Student: The binder covers a mostly beta-strand surface of holo-[acyl-carrier-protein] synthase from Burkholderiales, plus an adjoining loop.

Target: MIFGVGTDIVQISRIDAALLRSGERFAEKILGSDEILIYRARKAKSSVLGLRFLASRFAAKEAFSKALGLGMRAPMSWQAVQVLNEADGRPSAKLSSQLGDWMGERKLSAQLSLSDEVEYALAFVVIDRLNSD

Starting minibinder: SDDDARDARLLRLLRRLYRNMKRFIRVLRRLISLESRESKELVVSAIAGLLSLVKDLIKDPEVRAEAQEIIDRLGE

Co-folded model of the target and the binder:
Amino acid sequence: MIFGVGTDIVQISRIDAALLRSGERFAEKILGSDEILIYRARKAKSSVLGLRFLASRFAAKEAFSKALGLGMRAPMSWQAVQVLNEADGRPSAKLSSQLGDWMGERKLSAQLSLSDEVEYALAFVVIDRLNSD
Amino acid sequence: SDDDARDARLLRLLRRLYRNMKRFIRVLRRLISLESRESKELVVSAIAGLLSLVKDLIKDPEVRAEAQEIIDRLGE
Repeated sequence: MIFGVGTDIVQISRIDAALLRSGERFAEKILGSDEILIYRARKAKSSVLGLRFLASRFAAKEAFSKALGLGMRAPMSWQAVQVLNEADGRPSAKLSSQLGDWMGERKLSAQLSLSDEVEYALAFVVIDRLNSD
Repeated sequence: SDDDARDARLLRLLRRLYRNMKRFIRVLRRLISLESRESKELVVSAIAGLLSLVKDLIKDPEVRAEAQEIIDRLGE
């Protein structure tokens, strides 16, 4: 059954403004350890690629927090969910052990869809409760 | 104009999002139980809401009307 659904749309210029105010500390607040490495690699290629990556993960984590119904309260946090790409390009969530255990105990799993363009990044998250057997 | 170019980009985004969401629904059917009418209606309603947020960013009423026609197809 569907446990929750979350959506988010973020204006990329808002993320750019946050980076201008706080520097890389803002990106480090939002991104987990695997994501920050990808962000830095994309930023090295172009500031636009880095910015869109950061904006997409911001939107994804907001949508994830809404789908859980927890907001950014433990076990959910910016760092608890890393949004990475599978080999085929599909997004997937890598969870901290705390959030992963919490969701596993409740038989919850997440599916994500991300889209972005020049001005906006969007995320759509569905959290399903697995039926036993 | 800049507004016309922006509206065209937003319409293209909305069309891409619509296609991604239809594919995503098919993935959800394989991976999770999206079998009940209530579950399907919840997902479709949430998708329509997201598409409407994009539509509401479009300024030109003719382009917004085209965006709305795409959103209306979710019920088909």

How do they meet?

Tutor: Two binder helices lie across those strands. All structures and binding outcomes here are computed, not measured. Each trial makes swaps in the binder and is compared with the parent sequence, the best design so far.

Student: Rate L13K: helps, hurts, or neutral?

Tutor: Hurts badly, by prediction. Binder Leu13, in the first helix, rests against target Glu117 and Leu122, and the lysine variant has no reliable placement. Putting a charge beside Leu122 probably costs more than Glu117 repays.

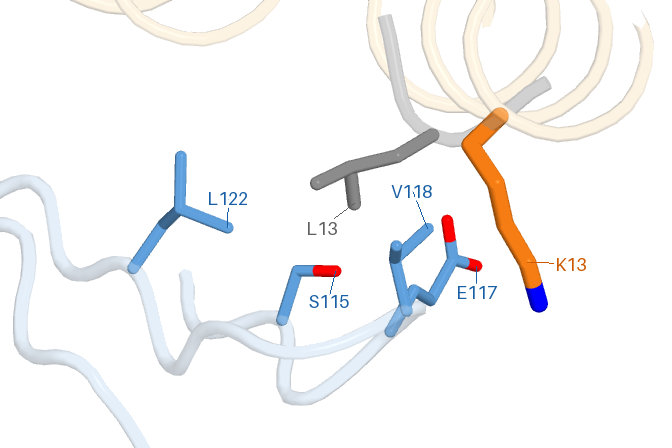
L13K, with the old side chain gray, the new one orange, and target Ser115, Glu117, Val118 and Leu122 blue. The close-ups each come from a single predicted structure, whose polar contacts are dashed; the description keeps to bonds found in a majority of the models.

Student: Does N20I+V54W weaken or strengthen the association?

Tutor: Weakens it greatly in the model, leaving the pose uncertain. Isoleucine cannot keep binder Asn20's hydrogen bond to target Ser115. Tryptophan may crowd target Ile9 and Leu122, which Val54 grazes from the binder's second helix. Either swap could be responsible.

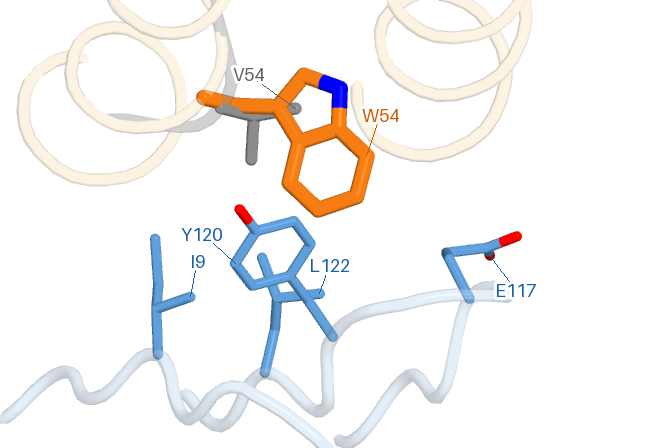
V54W beside target Ile9, Tyr120 and Leu122.

Student: Would F24A bind weaker than the parent sequence, or stronger?

Tutor: Weaker, it is predicted. Binder Phe24 lies across target Gln111, Leu112, Ser113, Phe124 and Val126. Alanine may leave that patch underfilled, though there is no dependable pose to check.

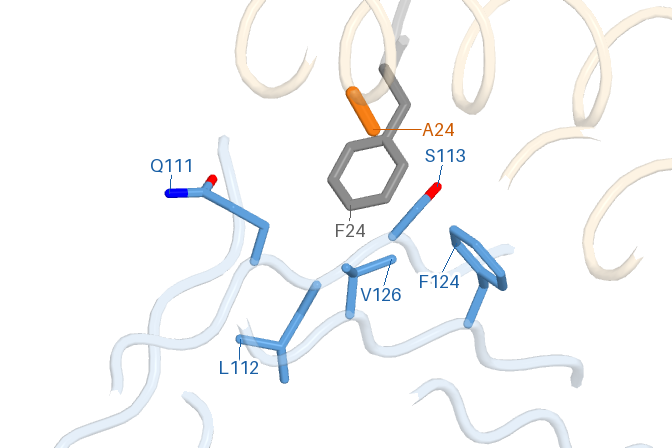
F24A with target Gln111, Phe124 and Val126.

Student: Tell me whether L13R+M21I leaves binding better or worse.

Tutor: Far worse, as computed, with no settled pose. Binder position 13 again takes a charge, echoing L13K, but replacing binder Met21, which touches target Phe124, could also contribute.

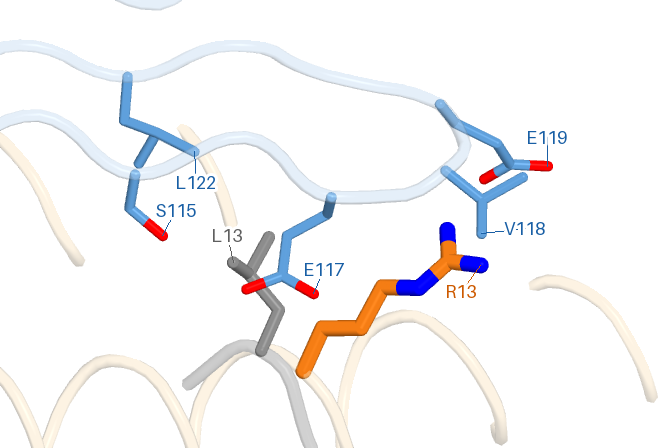
L13R near target Glu117, Glu119 and Leu122.

Student: Does R6K+L57F help or hurt?

Tutor: It is predicted to hurt. Binder Arg6 forms a salt bridge with target Glu119 and a hydrogen bond with target Tyr120, which binder Leu57 also contacts. Lysine's shorter reach or phenylalanine's bulk might disturb this, but the new contacts are uncertain.

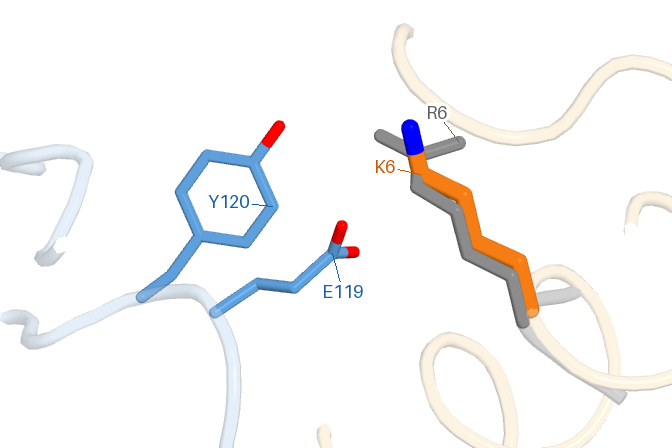
R6K laid onto the parent's pose, with target Glu119 and Tyr120.

Student: How does N20F rate: helpful, harmful, or neutral?

Tutor: Harmful, in the model, and no clear pose emerges. Phenylalanine cannot make binder Asn20's hydrogen bond to target Ser115, and this polar spot may not accommodate a ring.

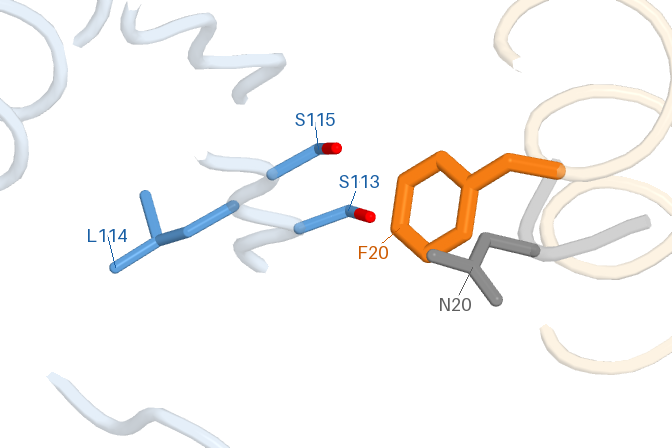
N20F beside target Ser113, Leu114 and Ser115.

Student: Does R16F+L28Y weaken or strengthen the association?

Tutor: Weakens it, by prediction. Binder Arg16 hydrogen-bonds to the backbone of target Asp116, while binder Leu28 sits against target Gln111 and Val126. Losing that bond or adding tyrosine's bulk could matter; the variant cannot be placed reliably.

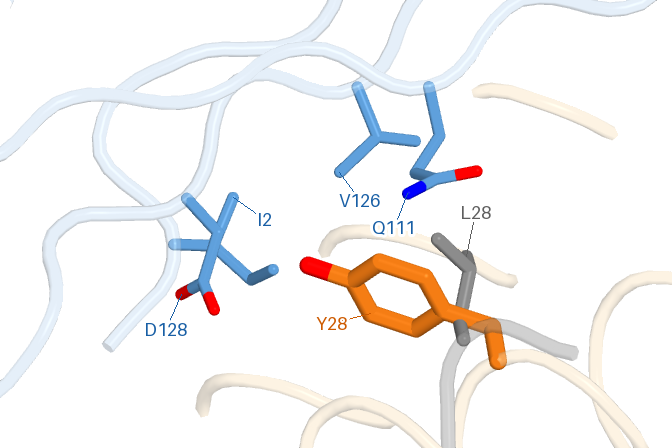
L28Y among target Ile2, Gln111, Val126 and Asp128.

Student: Would L31I bind weaker or stronger?

Tutor: Probably neither; predicted binding is roughly equal. Binder Leu31 only brushes target Gln111, and isoleucine makes fuller contact without evident benefit. The starting design remains the parent sequence.

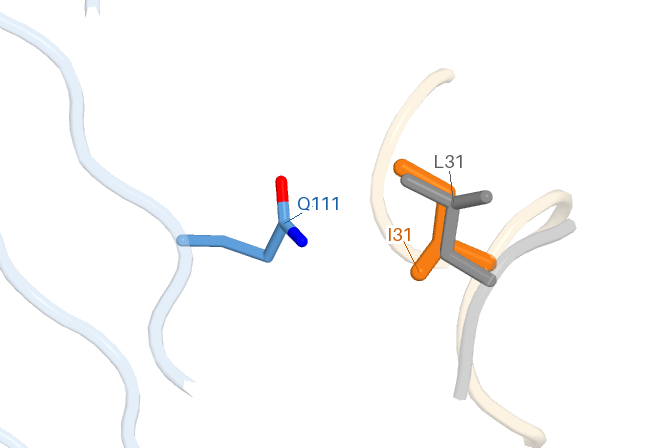
L31I next to target Gln111.

Student: Tell me whether F24V leaves binding better or worse.

Tutor: Far better, as modelled, and it is carried forward. Valine only skims the patch that phenylalanine covers. Elsewhere, binder Arg9 gains a salt bridge to target Glu117, binder Val27 meets target Gln111, and binder Leu28 trades target Gln111 for Ile2, while binder Ala46 loses target Phe124. Perhaps valine lets the helix settle while keeping nonpolar bulk that alanine lacks.

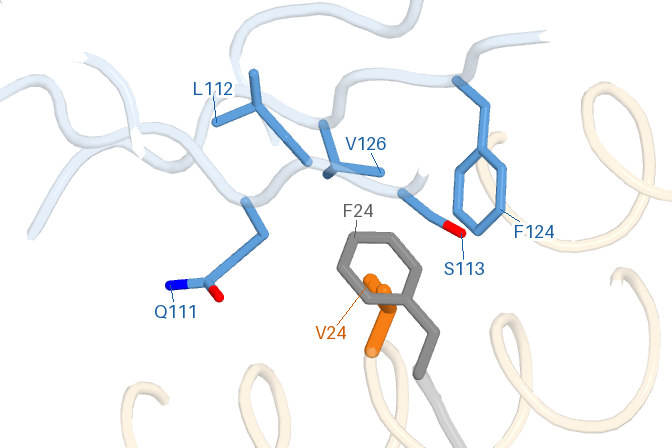
F24V with target Gln111, Ser113, Phe124 and Val126.

Student: Does N20E help or hurt?

Tutor: Hurts, by prediction. Binder position 20 shifts its hydrogen bond from target Ser115 to Ser113, and binder Arg16 picks up Ser115. Taken with N20F, this suggests the spot suits a short, neutral, polar side chain.

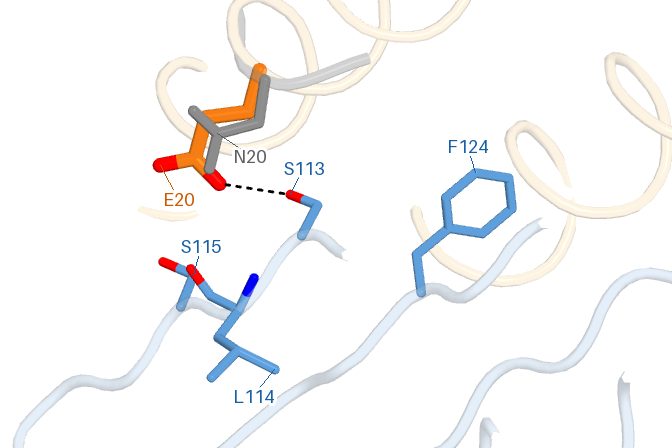
N20E near target Ser113, Leu114 and Ser115.

Student: Rate R16Y+R23D: helps, hurts, or neutral?

Tutor: Hurts severely in the model, with no trustworthy pose. Binder Arg16, the partner of target Asp116's backbone, is again replaced by a ring. That looks the likelier cause, since binder Arg23 hardly reaches target Arg90, but neither swap is tested alone.

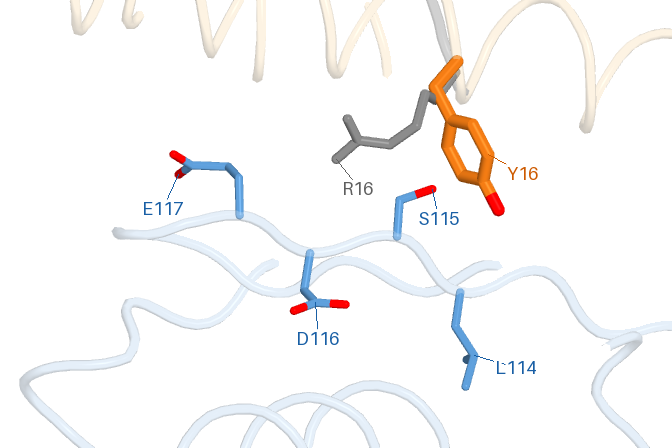
R16Y laid onto the parent's pose, with target Ser115, Asp116 and Glu117.

Student: Does L57E weaken or strengthen the association?

Tutor: Weakens it sharply, as computed. Binder Glu57 still lies against target Tyr120 and even adds a hydrogen bond to it. Partly shielding a charge from water plausibly costs more than that bond returns.

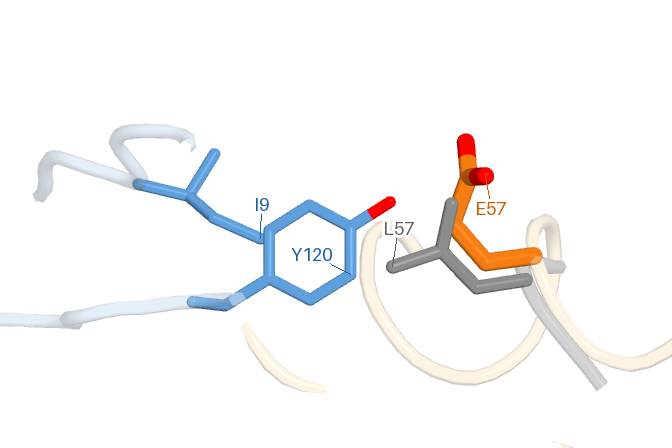
L57E beside target Ile9 and Tyr120.

Student: Would L13N bind weaker than the parent sequence, or stronger?

Tutor: Much weaker, it is predicted, and the pose is unresolved. Binder Leu13 now nestles among target Ser115, Asp116, Glu117 and Leu122. Neutral asparagine fares badly just as lysine does, suggesting that the need is for nonpolar bulk.

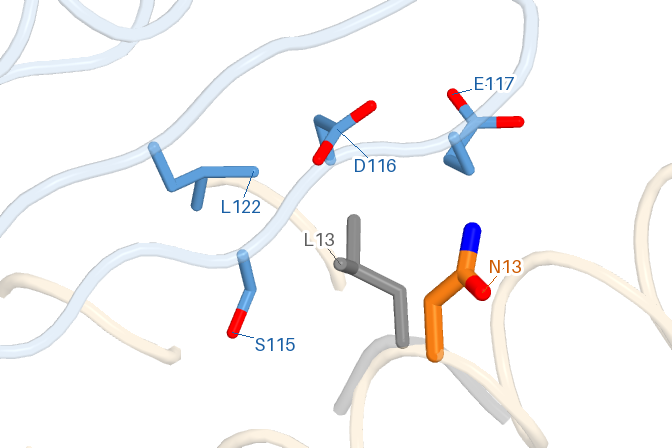
L13N laid onto the parent's pose, with target Ser115, Asp116, Glu117 and Leu122.

Student: Tell me whether L17Q leaves binding better or worse.

Tutor: Far better in the model, so it joins the parent sequence. Binder Gln17 keeps leucine's contacts with target Ser115 and Leu122, and adds hydrogen bonds to the side chains and backbone of target Ser113 and Ser115. Its amide probably satisfies polar groups that leucine merely covers. Binder Asn20 also bonds to target Leu114's backbone, while binder Val24 and Val54 settle against target Gln111 and Leu122, respectively.

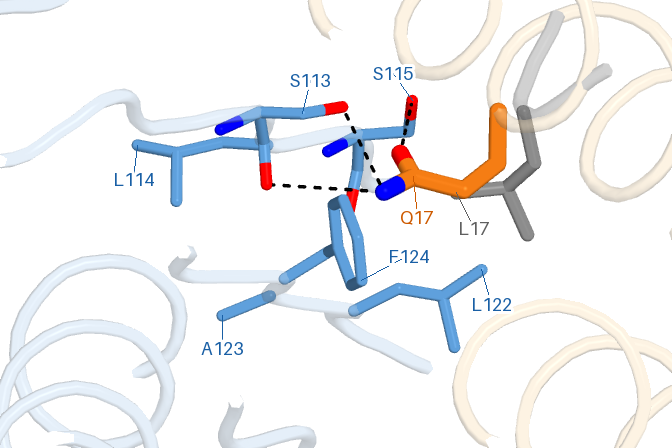
L17Q with target Ser113, Ser115 and Leu122.

Student: Does R23K help or hurt?

Tutor: Neither, by prediction, so the parent sequence stays. Binder Arg23 now hydrogen-bonds to target Leu112's backbone, whereas lysine makes no lasting contact. That bond apparently adds little.

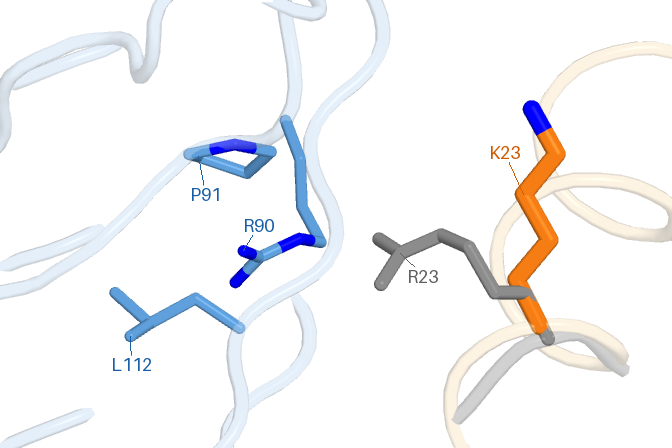
R23K near target Arg90, Pro91 and Leu112.

Student: Rate I32G+I47G: helps, hurts, or neutral?

Tutor: Helps, as modelled, and both swaps are kept. Binder loop position 32 has no persistent target contact either way, and second-helix position 47 largely gives up target Phe124. Binder Leu28 and Val43 gain contacts with target Gln111 and Val126, respectively. Less bulk might let the helices reseat, but the contacts do not clearly explain the gain or single out either swap.

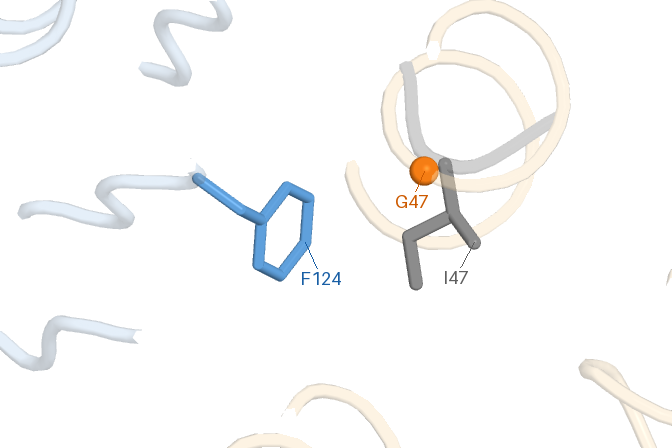
I47G beside target Phe124.

Student: Which design ranks highest overall?

Tutor: The one carrying L17Q+F24V+I32G+I47G. It is predicted to bind far better than the start, and its interface is modelled with confidence.

Final sequence: SDDDARDARLLRLLRRQYRNMKRVIRVLRRLGSLESRESKELVVSAGAGLLSLVKDLIKDPEVRAEAQEIIDRLGE

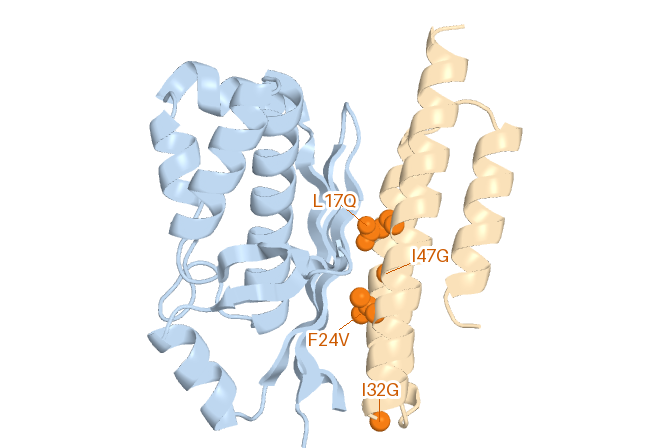
The final complex, with the target pale blue, the binder pale orange, and side chains that differ from the start as orange spheres.

Student: What does this target want from a binder?

Tutor: The predictions favor a first helix that matches the target's mixed chemistry. Binder Leu13 supplies nonpolar bulk against target Leu122, while the neutral amides of binder Gln17 and Asn20 hydrogen-bond along target Ser113 to Ser115. At binder position 24, valine outranks both phenylalanine and alanine.

Binder Arg6 and Arg9 pair with the acidic loop bearing target Glu117 and Glu119, and binder Arg16 bonds to the neighboring backbone, though none is tested alone. Nonpolar contacts hold both ends: binder Leu57 on target Tyr120, and binder Leu28 and Val43 on target Ile2 and Val126.

The predictions disfavor polar or charged side chains at binder position 13, phenylalanine or glutamate at 20, and glutamate at 57. They favor fit over sheer bulk around target Phe124.